# Nanobody variants against a bacterial ribosomal subunit interface protein

The starting design was a 126-residue nanobody (VHH) that sat with all three CDRs against a helical face of its target, a bacterial ribosomal subunit interface protein.

Target sequence: MNISFTSRHFDASENLKEFSKGSVEKLEHFYDRIVSCDIVLEPTSDPKYPQKAELILKVPRKVIAVNEKAESYEKAISVAVDVATRQLKRYKQKLQEVH

Starting nanobody: EVQLVESGGGVVQPGGSLRLSCAASGFIAFVNVMYWYRQAAGIERELIASINVFGEADYVKSVKGRFTISRDNSENTMYLQMNSLRAEDTGLYYCAYGKFMGAPSLSDAADDIENWGQGTLVTVSS

Modelled complex:
């Protein structure tokens, strides 16, 4: 799986980049045919949830896009990855039903 | 596949302490929720503690204040510090990992579990 990382309007630390890529890499355990994932982090104007994560997953014949905002980028990423996990399991189930 | 190996079990007197370790291979477990369960003879395996990727821990009432769960993500290892041990704490202790990073509720733990360790035996006797 090809992973791209983009931070908009801020400089991401190496720890944040590593956490982001590592969290997304676990998705391959749920579906091994993921083509790519684009990770986009950016600030929001919401004082309660100032940090947003977007995941754009490309799988065969589908694009899965997830947007989450939270108190931190790490929390936004964790929620986005868990949402993506549920969608990938559902997608994989549908493929197995077609046998 | 993530493999889990528990260690640190043994024989200890009531009021004593033990520290259990759970080493995860396959590295990806460091991003998932991890759990400690225990099983006494003739009883169902029971959940005792959970810890998420951010180090946020939760405990069942029977161990709260006596047991401390922690994790070292750099070593892919989870720990259970057990203090003030009682005879009722005797059993086989299992670690487990879940499919999600931030599953918050102990009541949802059973649906989250992906894999189990082999267990480490704790015996509390005088």
């Amino acid at each position: 799986m090809n992973i791209s990382f983009t931070s908009r309007h801020f400089d991401a630390s190496e720890n944040l980049k590593e956490f982001s890529k590592g969290s997304v890499e676990k998705l391959e355990h749920f579906y091994d045919r993921i083509v790519s994932c684009d990770i986009v982090l950016e600030p929001t104007s919401d004082p309660k949830y100032p940090q947003k994560a977007e995941l754009i997953l490309k799988v065969p014949r589908k694009v899965i896009a997830v947007n989450e905002k939270a108190e931190s980028y790490e929390k936004a990423i964790s929620v986005a990855v868990d949402v993506a996990t549920r969608q990938l399991k559902r997608y994989k189930q549908k493929l197995q039903e077609v046998h | 596949e993530v493999q889990l190996v528990e260690s640190g079990g043994g024989v200890v007197q009531p009021g004593g302490s033990l520290r259990l370790s759970c080493a995860a291979s396959g590295f990806i477990a460091f991003v998932n929720v991890m759990y400690w369960y225990r099983q006494a003879a003739g009883i169902e395996r029971e959940l005792i503690a959970s810890i998420n990727v951010f180090g946020e821990a939760d405990y069942v009432k029977s161990v709260k204040g006596r047991f401390t769960i922690s994790r070292d993500n750099s070593e892919n290892t989870m720990y259970l510090q057990m203090n003030s041990l009682r005879a009722e704490d005797t059993g086989l202790y299992y670690c487990a990992y879940g499919k999600f990073m931030g599953a918050p509720s102990l009541s949802d733990a059973a649906d989250d579990i992906e894999n189990w360790g082999q267990g480490t035996l704790v015996t509390v006797s005088s």

Residues are numbered sequentially along each chain, without an antibody numbering scheme. All structures and outcomes here were predicted by computation, and nothing was measured in an experiment.

In CDR1, I28, V31 and N32 gathered around target K26, with N32 hydrogen bonding to it and I28 also reaching target H29. In CDR2, F54 lay against target F19, E74, K75 and S78, while E56 formed a salt bridge with target K75. In CDR3, K99 met target K26 and F30, and F100 covered target D82, T85 and R86. The neighbouring M101 sat among target F19, S23, K26, S78 and V81, and both it and G102 made backbone hydrogen bonds to target D82.

Each trial made one replacement in the template, meaning the best nanobody up to that point, and was ranked against it.

## Trial 1: K99L

The replacement K99L in CDR3 ranked far better than the starting design. Lysine had made a backbone hydrogen bond to target K26 and rested against target F30. Leucine kept both contacts and added target L27 and T85, which suggested that this largely nonpolar site suited a branched hydrocarbon better than a charged chain. Elsewhere, binder V31 gained packing with target G22 and S23 and a backbone hydrogen bond to target K26, while binder E56 lost its salt bridge. K99L entered the template.

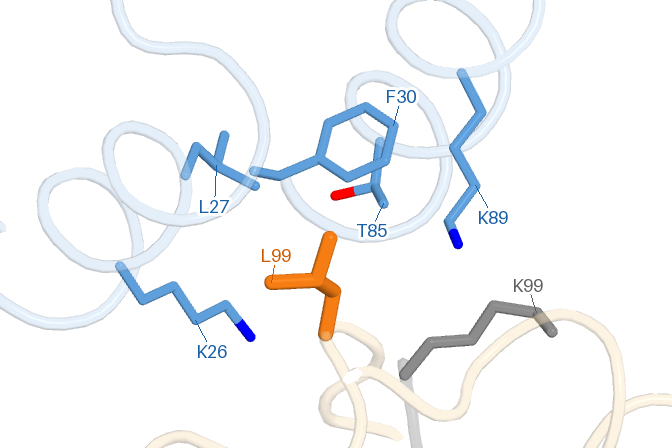
K99L, with the old side chain in gray, the new one in orange, and target K26, L27, F30, T85 and K89 in blue. The close-ups each come from a single predicted structure, whose polar contacts are dashed; the text counts only contacts that most of the models share.

## Trial 2: I28K

With I28K in CDR1, the design ranked better. In the template, isoleucine now only grazed target G22, and lysine made similarly marginal contact with target E25. A positive charge near that glutamate may have helped, but no salt bridge appeared, so the contacts did not clearly explain the gain. The replacement was carried forward.

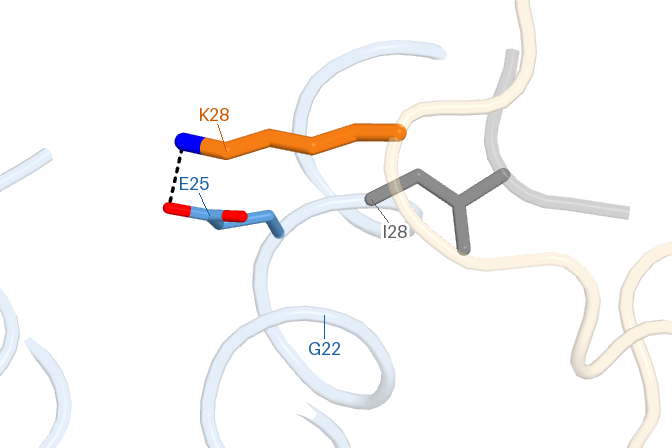
I28K beside target G22 and E25.

## Trial 3: M101F

M101F in CDR3 ranked far worse, and methionine stayed. It had reached target F19, S23 and K26 on one helix and S78 and V81 on the other, with a backbone hydrogen bond to target D82. The phenylalanine variant could not be placed reliably on the target, leaving no new contacts to compare. Plausibly, a rigid ring did not fit a space that flexible methionine could thread into.

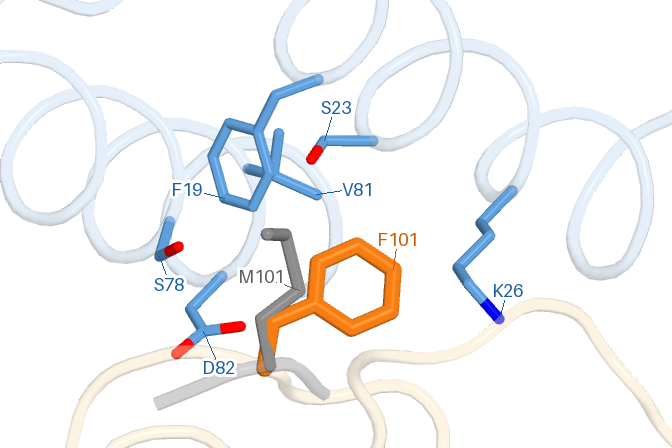
M101F with target F19, S23, K26, S78, V81 and D82.

## Trial 4: V31T

V31T in CDR1 ranked better and joined the template. Valine had touched target F19 and K26, whereas threonine touched only F19. Threonine has nearly the shape of valine, with a hydroxyl in place of one methyl, and may have suited a partly exposed spot. The contacts alone did not account for the improvement.

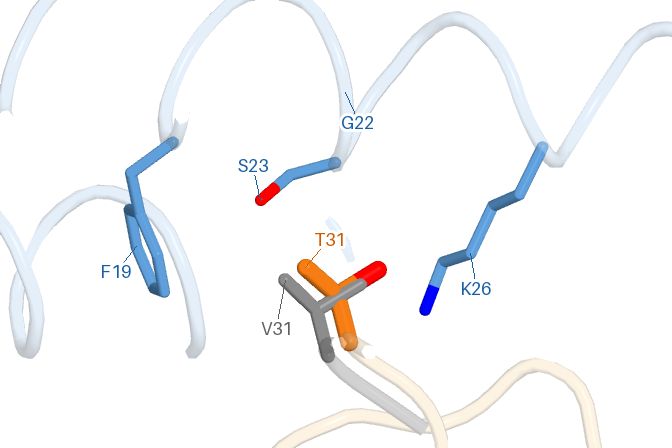
V31T near target F19, G22, S23 and K26.

## Trial 5: D108I

The design carrying D108I in CDR3 ranked worse and was set aside. Aspartate had formed a salt bridge with target R86, and isoleucine found no lasting partner. Binder N32 gained contact with target K26, but binder T31, L99 and D111 lost their contacts with target F19, T85 and K89, respectively. Removal of the charge pair was the simplest explanation.

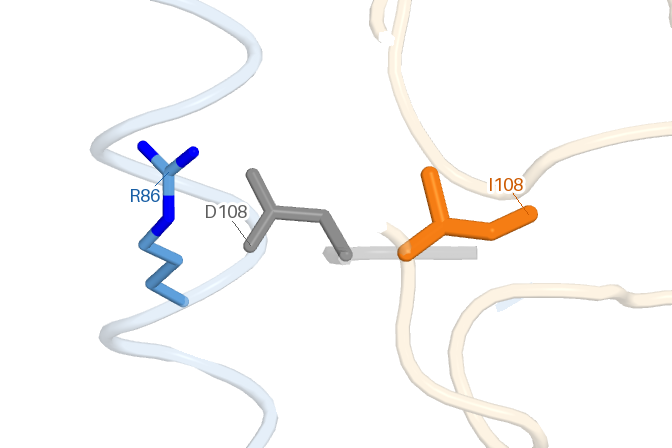
D108I and target R86.

## Trial 6: E114D

E114D in CDR3 ranked far worse. Glutamate had made a salt bridge with target K89, while aspartate held no stable contact with the target. Binder F54 also came away from target F19, and binder D111 lost its backbone hydrogen bond to target K89. Since the charge was unchanged, the likely problem was reach, aspartate being one methylene shorter. The template kept E114.

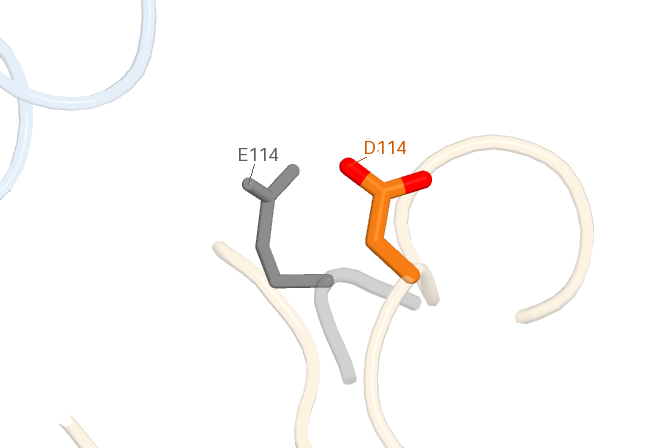
E114D, with the old binder laid onto the new pose and no target residue near enough to be drawn.

## Trial 7: G102L

G102L in CDR3 left the ranking about the same. Leucine preserved glycine's backbone hydrogen bond to target D82 and added packing against target K75, S78 and V79. Binder L99 also regained target L27, a contact that came and went between models. There was evidently room for a side chain here, but the extra contacts brought no clear benefit, and glycine was retained.

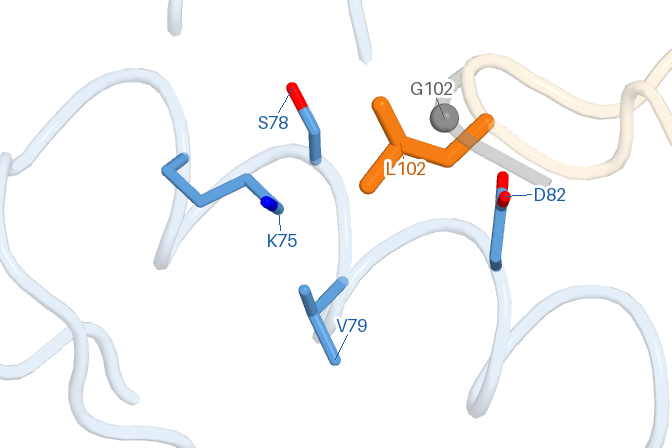
G102L alongside target K75, S78, V79 and D82.

## Trial 8: F100R

After F100R in CDR3, the design ranked far worse. The phenyl ring had lain across target D82, T85 and R86, and arginine kept only D82. The loss of that broad packing probably mattered, and a positive charge close to target R86 may have offset any attraction to the aspartate. The replacement was dropped.

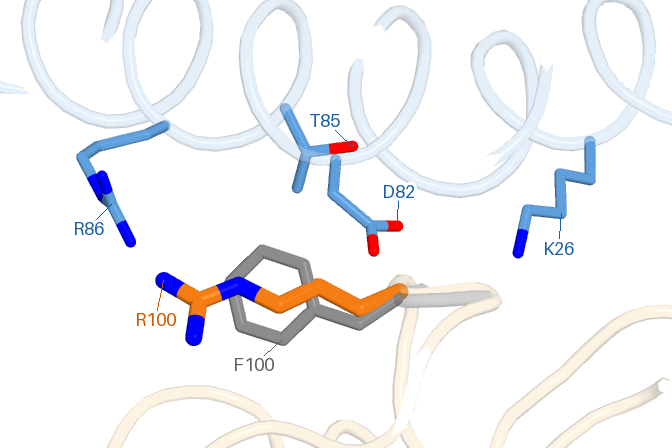
F100R with target K26, D82, T85 and R86.

## Trial 9: L99P

L99P in CDR3 ranked far worse and was not kept. Proline retained the backbone hydrogen bond to target K26 and the contact with target F30, but missed target T85. Its compact ring probably filled the site less well and may have constrained the loop.

Other contacts shifted too. Binder D112 gained a salt bridge with target K89, and binder E114 a hydrogen bond to target H29. Meanwhile, binder A29, T31 and D111 parted from target G22, F19 and K89, respectively.

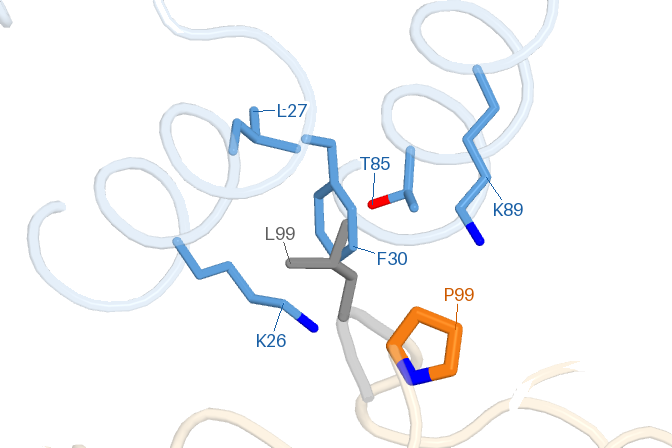
L99P among target K26, L27, F30, T85 and K89.

## Trial 10: L99V

At the same position, L99V also ranked far worse. Valine held on to target K26 and F30 but lacked leucine's contact with target T85. Binder T31 lost target F19, and binder D111 its hydrogen bond to target K89. Nonpolar character alone seemed insufficient when the side chain was shorter, and leucine remained in the template.

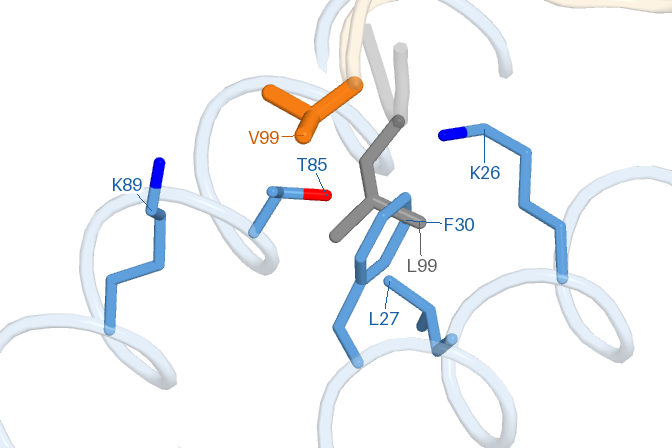
L99V with target K26, L27, F30, T85 and K89.

## Trial 11: E114Y

The CDR3 replacement E114Y ranked far worse than the template. The salt bridge with target K89 disappeared, and tyrosine made no persistent contact in its place. Binder T31 and L99 also lost their packing against target F19 and T85, respectively. Together with E114D, this suggested that the position needed both a negative charge and enough length to deliver it. Glutamate stayed.

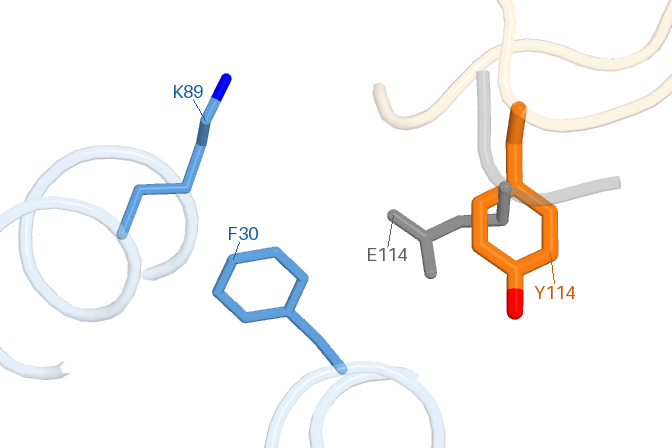
E114Y near target F30 and K89.

## Trial 12: K28R

K28R in CDR1 ranked roughly level with the template. Lysine had only brushed target E25, whereas arginine lay against it and formed salt bridges with target E18 and E25. Exposed charge pairs compete with water and restrict flexible side chains, which may be why these added so little. Lysine was kept.

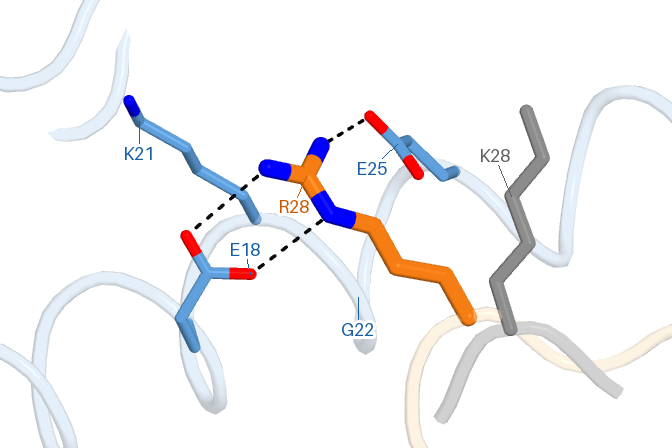
K28R beside target E18, K21, G22 and E25.

## Trial 13: D108G

With D108G in CDR3, the nanobody ranked far worse, so aspartate remained. The salt bridge to target R86 was lost, and glycine had no consistent contact with the target. As with D108I, the result pointed to the value of the charge pair. The contacts did not explain the larger penalty, though glycine may have loosened the loop.

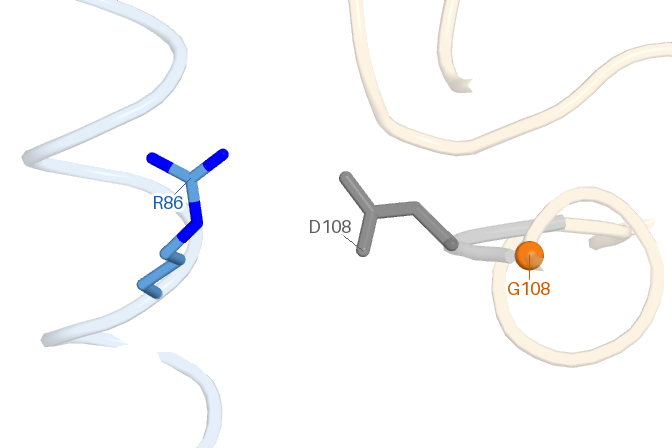
D108G and target R86.

## Trial 14: T31I

T31I in CDR1 ranked worse and was discarded. Threonine had rested on target F19. Isoleucine met target G22, S23 and K26 instead, and binder A29 lost its contact with target G22. Both valine and isoleucine had now ranked below threonine, consistent with a preference for a small, polar side chain.

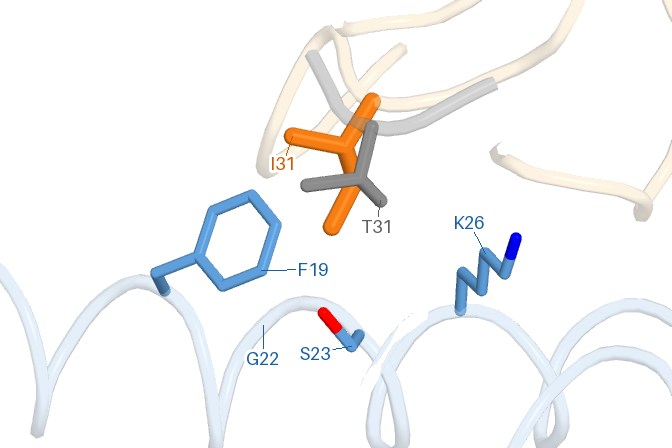
T31I with target F19, G22, S23 and K26.

## Trial 15: F100G

The F100G variant in CDR3 ranked far worse. Where the ring had covered target D82, T85 and R86, glycine only skimmed target K26 and D82. In CDR1, T31 moved from target F19 to target G22, which binder A29 no longer touched. Alongside F100R, this implied that the ring's packing was an important part of the interface. Phenylalanine was retained.

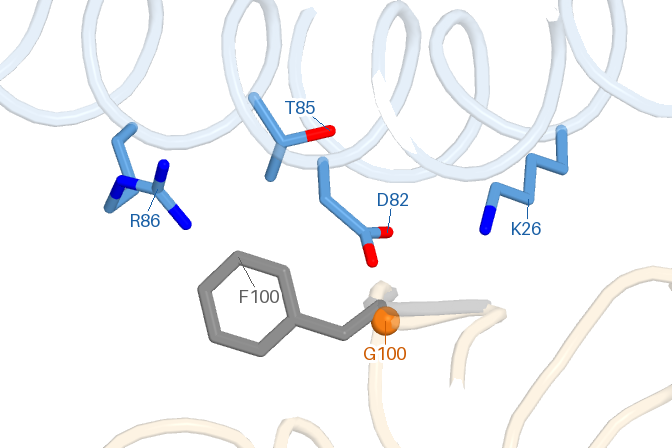
F100G near target K26, D82, T85 and R86.

## Trial 16: L99I

L99I in CDR3 ranked far worse, leaving the template unchanged. Isoleucine kept the backbone hydrogen bond to target K26 and the packing with target F30 and T85, and it even added target K89, so the contacts did not explain the drop. Like valine, isoleucine branches next to the backbone, and that shape may have fitted the site or the loop less well than leucine's more distant branch.

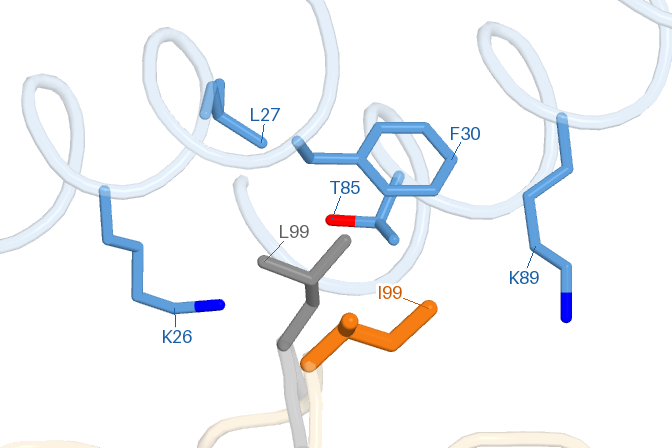
L99I among target K26, L27, F30, T85 and K89.

## The design with K99L, I28K and V31T

The best design of the series combined K99L, I28K and V31T. It ranked far better than the start, and its interface was predicted with moderate confidence.

Final nanobody: EVQLVESGGGVVQPGGSLRLSCAASGFKAFTNVMYWYRQAAGIERELIASINVFGEADYVKSVKGRFTISRDNSENTMYLQMNSLRAEDTGLYYCAYGLFMGAPSLSDAADDIENWGQGTLVTVSS

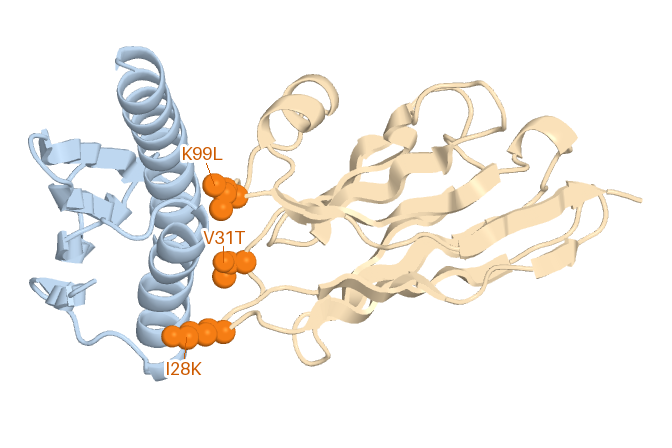
The whole final complex, with the target in pale blue, the binder in pale orange and the side chains that differ from the start as orange spheres.

## What the predictions favored

The predictions favored a nonpolar stretch of CDR3 fitted closely to the target's helices: leucine at binder position 99 against target F30 and T85, phenylalanine at 100 across target D82, T85 and R86, and methionine at 101 between the helices. Backbone hydrogen bonds tied binder L99 to target K26, and binder M101, G102 and A103 to target D82. Further along the loop, two acidic side chains were preferred, binder D108 paired with target R86 and binder E114 with target K89.

In CDR1, the rankings favored threonine at 31 and a positive residue at 28, where lysine and arginine did about equally well. In CDR2, V53 and F54 lay against target F19, with F54 also reaching the other helix, but neither was varied.

Added contacts were an unreliable guide, since leucine at binder position 102 brought no clear gain and isoleucine at 31 ranked worse. For predicted binding, the changes to avoid in the nanobody were lysine, proline, valine or isoleucine at 99, loss of the ring at 100, phenylalanine at 101, removal of either negative charge at 108 or 114, and a shorter acid at 114.